User: The target is the AIG1-type G domain-containing protein from Cyprinidae.

Target sequence: MFSTVSNLRIVLLGKSVSENSDVGNFILGRAAFDDKAPPDVVERVRGRVKDRHVMLINSPQLLQTNISDHQLTQTARESVYLSDPGPHVIVLVLNPNQCSTEDEERVKKVLGAEQGFQHTMVLTTQESNETNDILQKIIQKCFNRHFSLQRSSSPDDLLQTFEDIVQTNAGRHLVCTEGSQYFTTNQQARTRCECDTTVCDVSCDK

Starting minibinder: NMEEMMKRMMGRRPYYPYRYYRLSKQLNRVEERLEELYDRQRERGRDREEDREIERLLYRKRQLRALMRQALREIDA

Modelled complex:
Amino acid sequence: MFSTVSNLRIVLLGKSVSENSDVGNFILGRAAFDDKAPPDVVERVRGRVKDRHVMLINSPQLLQTNISDHQLTQTARESVYLSDPGPHVIVLVLNPNQCSTEDEERVKKVLGAEQGFQHTMVLTTQESNETNDILQKIIQKCFNRHFSLQRSSSPDDLLQTFEDIVQTNAGRHLVCTEGSQYFTTNQQARTRCECDTTVCDVSCDK
Amino acid sequence: NMEEMMKRMMGRRPYYPYRYYRLSKQLNRVEERLEELYDRQRERGRDREEDREIERLLYRKRQLRALMRQALREIDA
Repeated sequence: MFSTVSNLRIVLLGKSVSENSDVGNFILGRAAFDDKAPPDVVERVRGRVKDRHVMLINSPQLLQTNISDHQLTQTARESVYLSDPGPHVIVLVLNPNQCSTEDEERVKKVLGAEQGFQHTMVLTTQESNETNDILQKIIQKCFNRHFSLQRSSSPDDLLQTFEDIVQTNAGRHLVCTEGSQYFTTNQQARTRCECDTTVCDVSCDK
Repeated sequence: NMEEMMKRMMGRRPYYPYRYYRLSKQLNRVEERLEELYDRQRERGRDREEDREIERLLYRKRQLRALMRQALREIDA
């Protein structure tokens, strides 16, 4: 059964403007993203997919490992702000022929702990002749959620994966830490607002 | 003060600079209008005047996004 979420927010993270644009256009069924856009531009496009309203946030530079810390912070913060109050789905757009330990470290930095990965899947843009161990580790962290763009003639399986992620998370979006630069959550702040009087009288006012 | 007013208006949303928030609201309106036009064209086919409005809206969206990026850079300064 598909979720009744009124506006499904999907974030595409990647390394390549052209590959991310191809993925976004594949999802929306139209040429919504320009494959010659500047790589440091995060773009947001609204669309309709099988009568579900979607908001697609495209961040084609965020997984690049050769950008400055300042550029990383800026593009990550913009991606978080444009997906406010938080994404339902995060798609890691990866090329298996270019996936290394540096990519794994970047993914971990951007998504943080397990909560980020609970909303995340891997989409591979090309076939690989050899198994990539790093890619497989990332896929495993995403609960084996994987879609191969080149093996598919239709977005149906990809859209079903989106629905499965939404259903597994009970329709909730990822809750990002207030003011966060990355797709990370602070469960402690939420717990403090639900303070139990037997545990903590001083730290909870209401 | 402006910060307290933004908290009341935004509720539990992440805090944004007031300028970014105002631009975000304008962006939402542009995107909603674009979505309406694309939906109408999907049902009824393309229309020359709607294509021109879409072009103007895409230009306005580009302007708003540039201003929003500038506002984010000012947060880091």

All structures and binding effects here are computed predictions, not measurements. What does R29K/D39E do to the binder?

Model: The candidate ranks about the same, so the start remains the parent sequence. Binder position 29 has no lasting target contact as arginine or lysine. Glu39 keeps the salt bridge that Asp39 makes with target Arg48, suggesting that either length of acid fits.

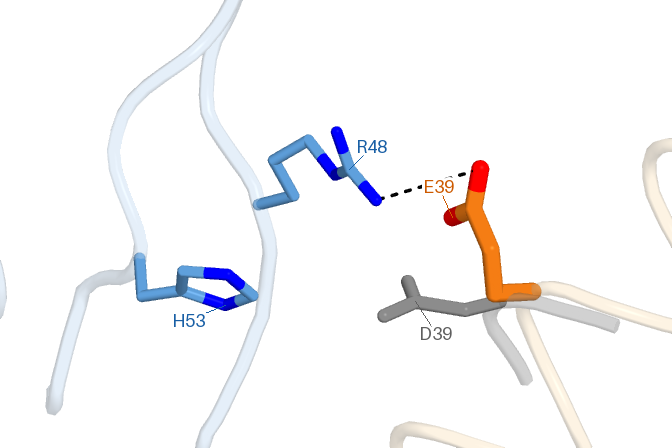
D39E is shown near target Arg48 and His53, with the old side chain gray, the new one orange and target residues blue. Only one of the repeated predictions is pictured each time, with dashes for its possible hydrogen bonds; a bond that most other predictions lack is treated as absent in the text.

User: What about R69M/D76N?

Model: This is a far poorer predicted binder and is dropped. In the parent's third helix, Arg69 rests against target Glu78 and Asp76 pairs with target Arg77. Both replacements remove a complementary charge, which may explain the loss, but the candidate cannot be placed reliably, so its contacts are unknown.

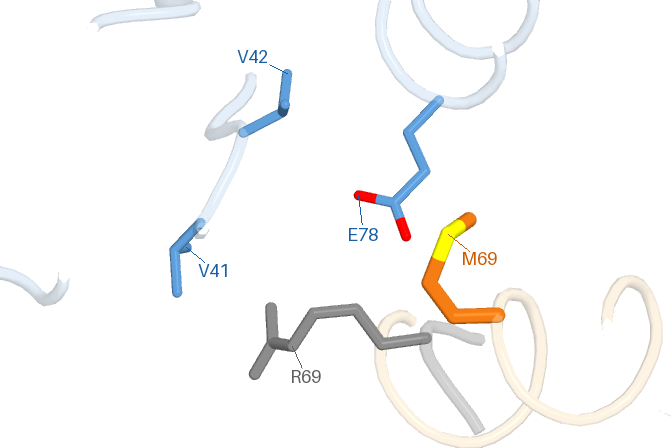
R69M is shown with target Val41, Val42 and Glu78.

User: How does E31D/K61R fare?

Model: It is predicted to bind much more weakly, so the parent stays. Binder Glu31 bridges target Arg44 and Arg46, whereas the shorter Asp31 pairs only with Arg44. Binder Arg61 keeps the lysine's bonds to target Glu43 and the Arg44 backbone, but brings its positive charge close to that arginine. Either the lost bridge or the repulsion could contribute.

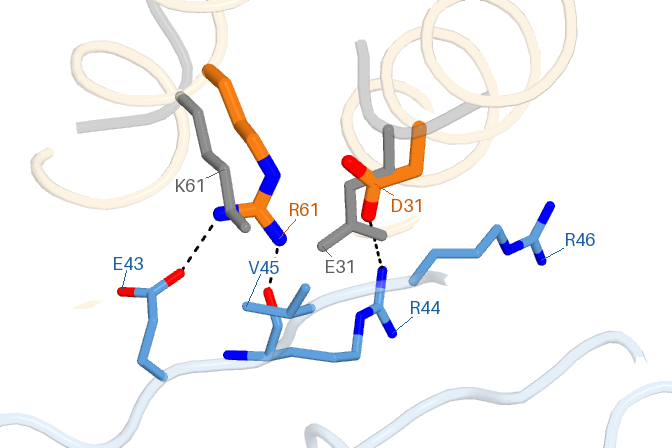
K61R and E31D appear beside target Glu43, Arg44 and Arg46.

User: And Y20W/S24N?

Model: The predicted effect is positive, and this becomes the parent sequence. In the binder's second helix, Tyr20 lies against target Tyr81, while the larger Trp20 reaches Leu82 as well. Asn24 hydrogen-bonds to target Arg44, where Ser24 has no stable contact. The binder also shifts, bringing its Glu35 against target Gly47. Broader packing and the added bond may both help, but their shares cannot be separated.

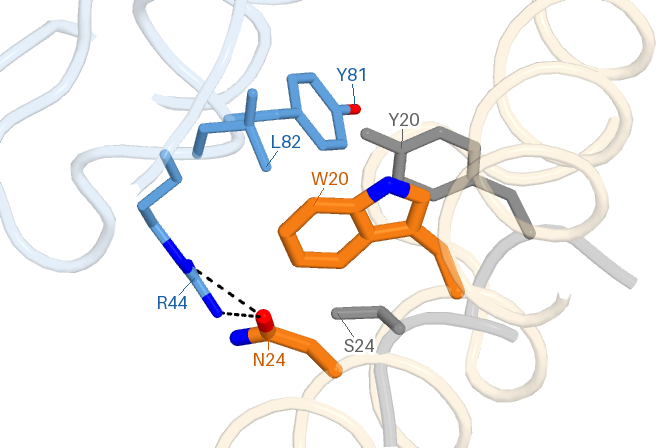
Y20W and S24N are shown with target Arg44, Tyr81 and Leu82.

User: What happens with W20I/R42Y?

Model: It ranks far worse and is not kept. Binder Ile20 retains the tryptophan's contact with target Tyr81 but not Leu82. Binder Arg42 sits near the like-charged target Arg48, while Tyr42 has no consistent partner. Removing that repulsion should, if anything, help. The binder moves, but the contacts do not readily explain so large a drop.

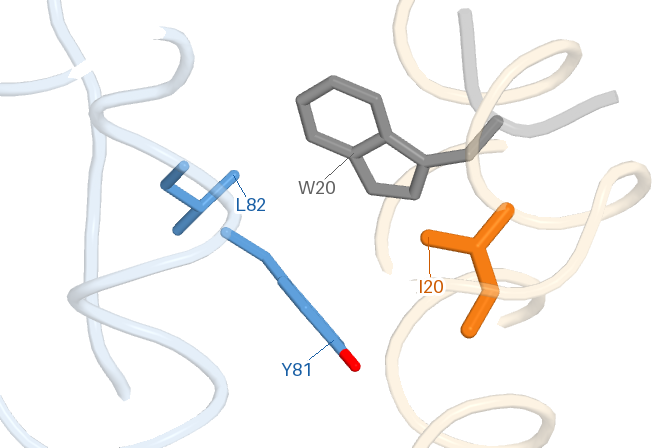
W20I is drawn beside target Tyr81 and Leu82.

User: What is predicted for E31K/R69Q?

Model: The pair is expected to reduce affinity sharply, and the parent stands. No reliable binding arrangement emerges. Lys31 puts a positive charge where the binder's glutamate pairs with target Arg44 and Arg46, and Gln69 removes a positive charge beside target Glu78. Poorer charge matching is a plausible cause at either site.

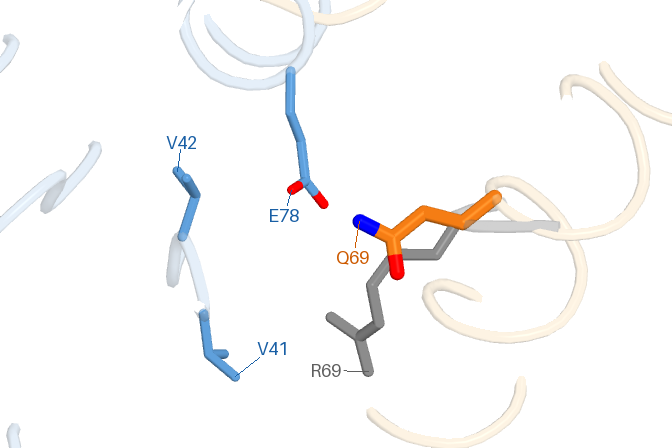
R69Q is overlaid on the parent's pose near target Val41, Val42 and Glu78.

User: How about Y16I/E31D?

Model: Predicted binding is essentially unchanged, so neither replacement is adopted. Binder Ile16 still lies against target Tyr81 but lacks the tyrosine's hydrogen bond to target Asp84. Asp31 keeps the salt bridge to target Arg44 and only packs against Arg46. As the binder shifts, its Asn28 and Glu32 also lose bonds to that arginine, but its Glu35 gains one, perhaps compensating. Aspartate can therefore be tolerated here, which casts some suspicion on K61R in the earlier pair, although the parents differ.

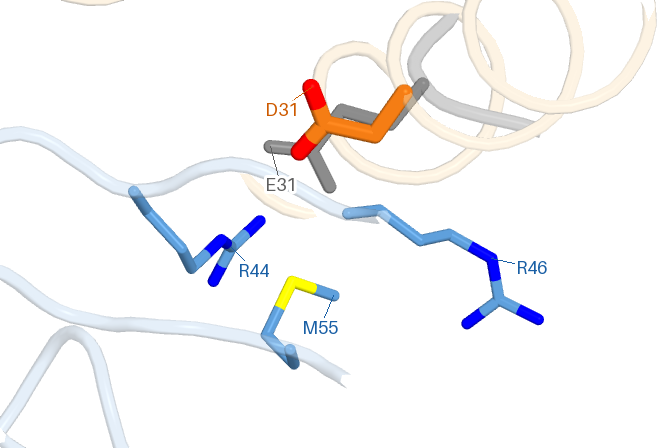
E31D is shown with target Arg44, Arg46 and Met55.

User: What does K7R/D39E do?

Model: It ranks about level with the parent, which is retained. Position 7, in the binder's first helix, makes no lasting target contact with either side chain. Binder Glu39 rests against target Arg48 instead of forming the aspartate's salt bridge, suggesting that this particular bridge is dispensable.

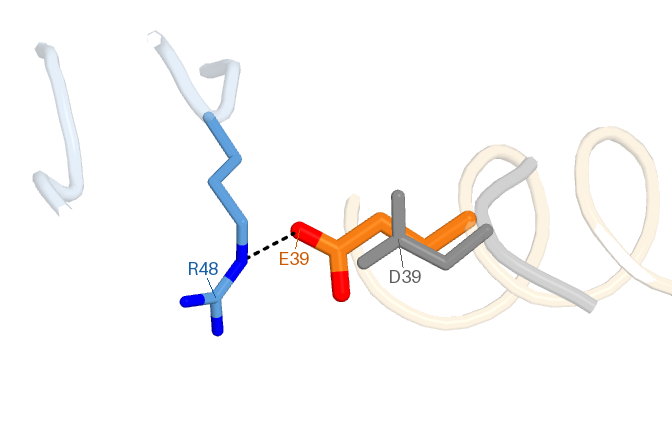
D39E appears next to target Arg48.

User: And M5Y/E31W?

Model: This candidate is a much poorer predicted binder and is set aside. Its placement is too uncertain to assign contacts. Binder Met5 has no regular target partner, whereas Glu31 engages target Arg44 and Arg46. Exchanging that acid for a bulky, neutral ring is the likelier cause, though an effect of Tyr5 cannot be excluded.

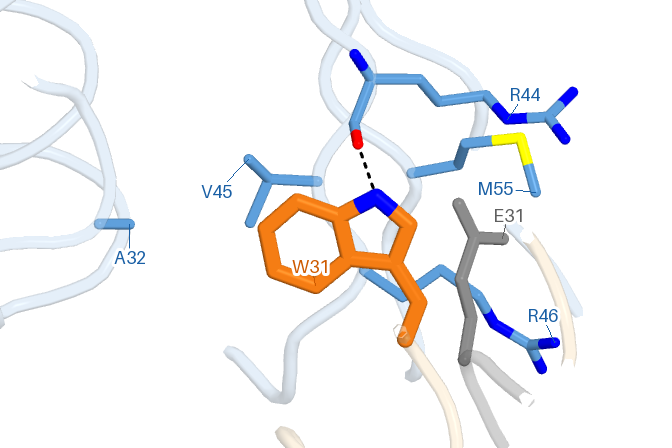
E31W is shown among target Arg44, Val45, Arg46 and Met55.

User: What comes of R65H/I75K?

Model: The predicted effect is negative, so the parent stays. Binder Arg65 bonds to the target's Val42 backbone, pairs with Glu78 and lies against Leu82. The shorter, mostly neutral His65 only rests against target Glu43 and Arg44. Binder Lys75 also gives up the isoleucine's packing against target Tyr81. Both polar and hydrophobic losses on the third helix may matter.

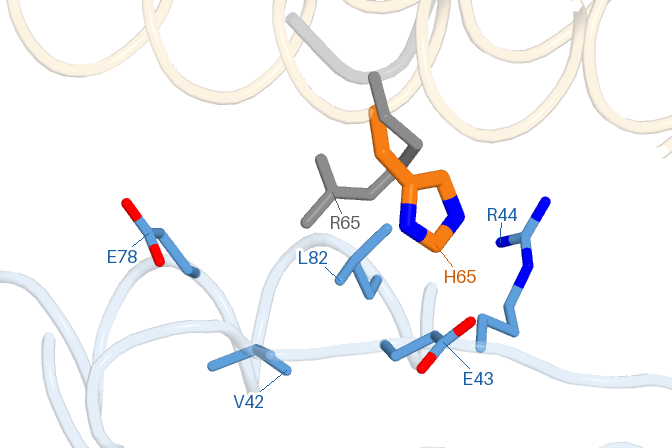
R65H is drawn with target Val42, Glu43, Arg44, Glu78 and Leu82.

User: How does E31W/D76L compare?

Model: It is predicted to bind far more weakly and is discarded. The parent's Glu31 pairs with target Arg44 and Arg46, and its Asp76 with target Arg77. Hydrophobic replacements cannot form those salt bridges, a likely reason for the drop, although there is no dependable model of the new complex.

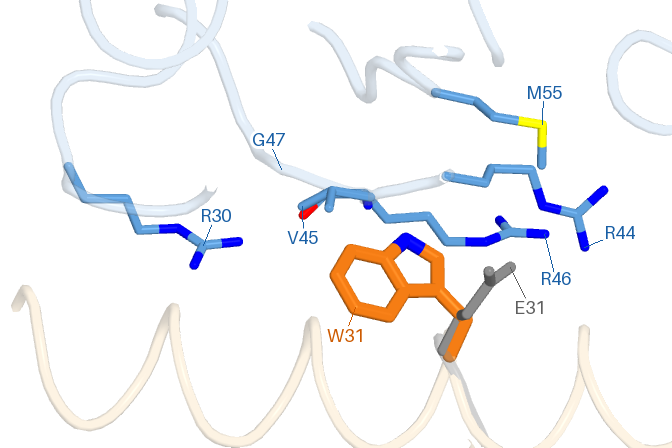
E31W is superimposed on the parent's pose near target Arg30, Arg44, Arg46 and Met55.

User: What about Y15R/E35I?

Model: Expected affinity hardly changes, and the parent is kept. Tyr15, in a binder loop, only grazes target Tyr81, and Arg15 has no steady partner. Binder Ile35 loses the glutamate's hydrogen bond to target His53 but lies against target Arg46 as well as Gly47. Either that bond adds little or the packing offsets its loss.

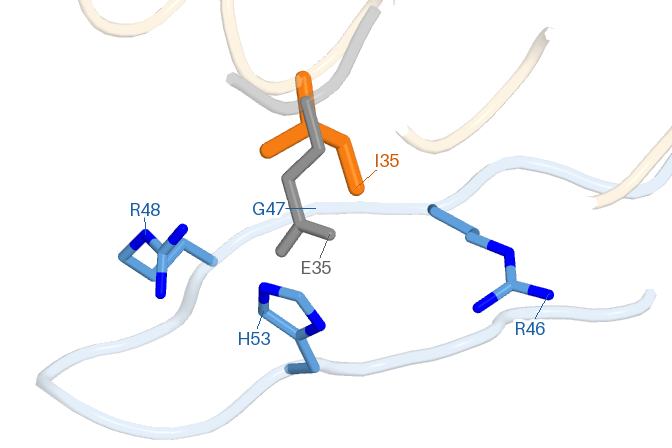
E35I is shown beside target Arg46, Gly47, Arg48 and His53.

User: What is the effect of E35D/Y38R?

Model: The candidate ranks far worse and is not carried forward. In the parent, Glu35 contacts target Gly47 and His53, and Tyr38 lies against target Arg30. The new contacts cannot be predicted with confidence. Binder Arg38 might repel target Arg30, but this pair does not separate that from shortening the acid.

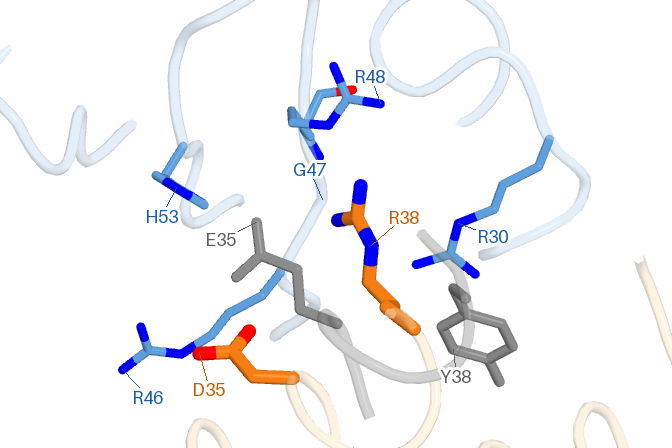
E35D and Y38R are laid onto the parent's pose near target Arg30, Gly47, Arg48 and His53.

User: And Y38E/I75W?

Model: These replacements are expected to reduce affinity, leaving the parent in place. Binder Glu38 trades the tyrosine's packing for a salt bridge with target Arg30. Trp75 merely brushes target Arg77 and Tyr81, whereas Ile75 sits against Tyr81. The new charge pair apparently does not make up for the packing lost as the binder shifts.

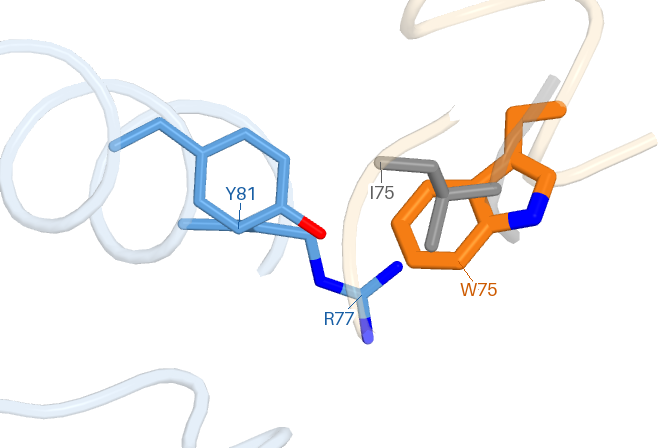
I75W appears with target Arg77 and Tyr81.

User: How does W20Y/Y38E do?

Model: It is a poorer predicted binder, so the parent remains. Binder Tyr20 touches target Tyr81 without reaching Leu82, and Glu38 this time has no stable contact to replace the tyrosine's with target Arg30. The binder shifts, and its Glu32 and Lys61 lose bonds to target Arg46 and the Arg44 backbone, respectively. Both Y38E candidates rank worse, hinting that Tyr38 is useful, though neither isolates it.

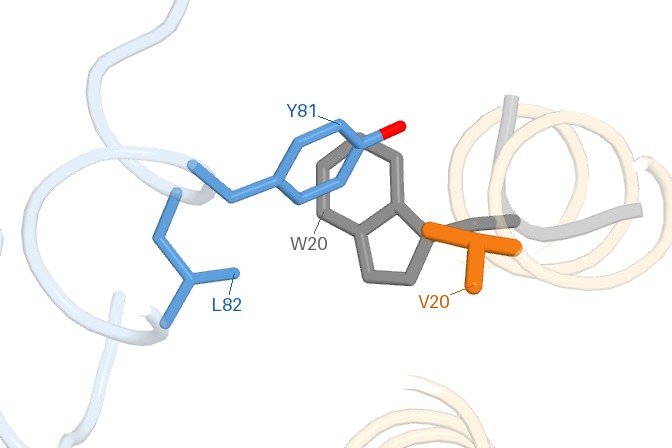
W20Y is shown with target Glu78, Tyr81 and Leu82.

User: What does E4N/W20V give?

Model: Predicted binding is about the same as for the parent, which stays. Binder position 4 has no lasting target contact before or after. Val20 keeps target Tyr81 and loses Leu82, while the binder's Asn24 and Met68 settle against Tyr81, possibly compensating. Tryptophan thus seems not to be essential, and losing Leu82 alone is unlikely to explain W20I/R42Y.

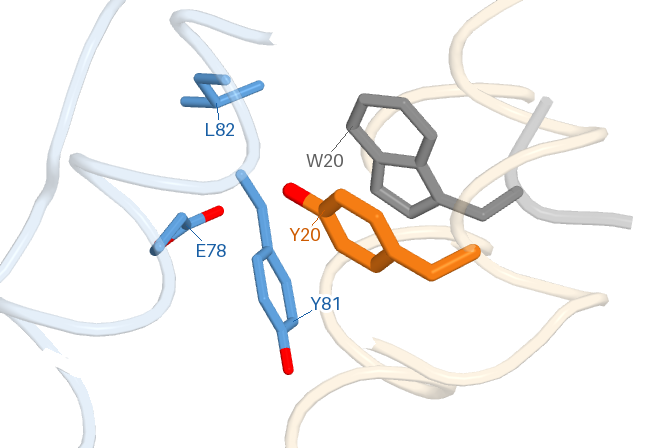
W20V is drawn near target Tyr81 and Leu82.

User: What happens with E35D/D39Q?

Model: It is predicted to bind more tightly and becomes the parent sequence. Binder Glu35 contacts target Gly47 and His53, whereas Asp35 lies against target Arg48 and forms a salt bridge with it. Gln39 gives up the bridge made by Asp39 but packs against the same arginine. The charge pairing moves one helical turn, perhaps holding Arg48 more snugly, though neither replacement can be credited alone. This also makes Y38R the likelier problem in E35D/Y38R.

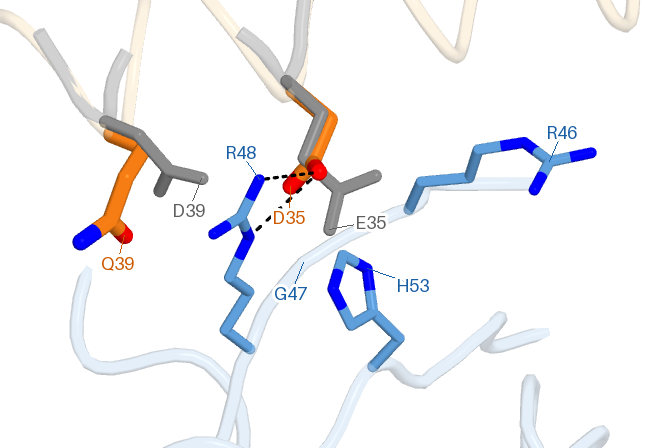
E35D and D39Q are shown with target Arg46, Gly47, Arg48 and His53.

User: And E31D/D35E?

Model: The predicted effect is neutral, so the parent is retained. Binder Asp31 keeps the salt bridge to target Arg44 but loses the one to Arg46. Binder Glu35 switches its charge pairing from target Arg48 to Arg46 and hydrogen-bonds to target His53. As with Y16I/E31D, a longer acid at 35 may cover for a shorter one at 31.

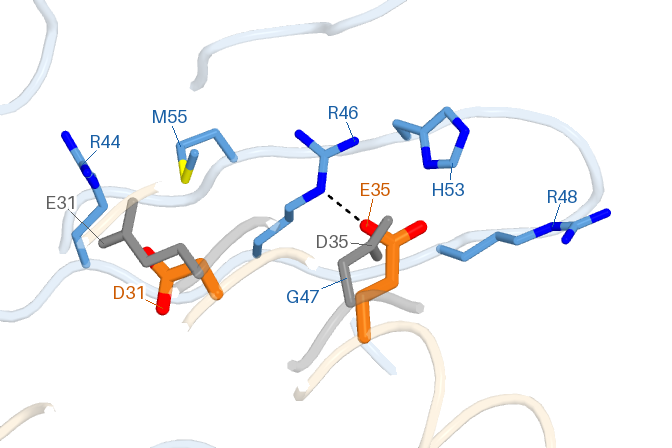
D35E and E31D appear with target Arg44, Arg46, Arg48 and His53.

User: Which design is best overall, and what does this target want from a binder?

Model: The best carries Y20W/S24N/E35D/D39Q. It ranks far better than the start, and its interface is predicted with confidence.

Final sequence: NMEEMMKRMMGRRPYYPYRWYRLNKQLNRVEERLDELYQRQRERGRDREEDREIERLLYRKRQLRALMRQALREIDA

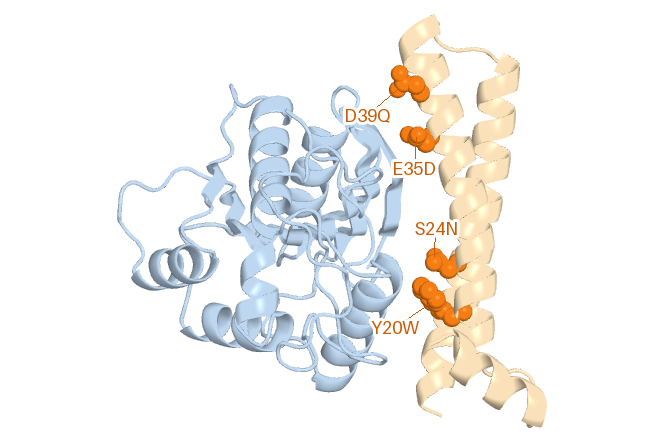
The whole final complex shows the target in pale blue, the binder in pale orange and side chains that differ from the start as orange spheres.

The predictions favor an acidic, polar second helix facing the target's Arg44, Arg46 and Arg48. Binder Glu31 bridges the first two, supported by hydrogen bonds from Asn24 and Asn28, while Asp35 and Gln39 engage the third. On the third helix, they favor complementary charges: Lys61 for target Glu43, Arg65 and Arg69 for target Glu78, and Asp76 for target Arg77.

They also favor hydrophobic side chains at binder positions 20, 72 and 75 around target Tyr81, and tyrosine at 38 against target Arg30. Binder positions 20, 35 and 39 allow some variety.

The predictions argue against a positive or bulky residue at binder position 31, a charge at 38, removing the charges at 65, 69 or 76, and lysine or tryptophan at 75. Because every candidate changes two residues, these preferences for single positions remain inferences.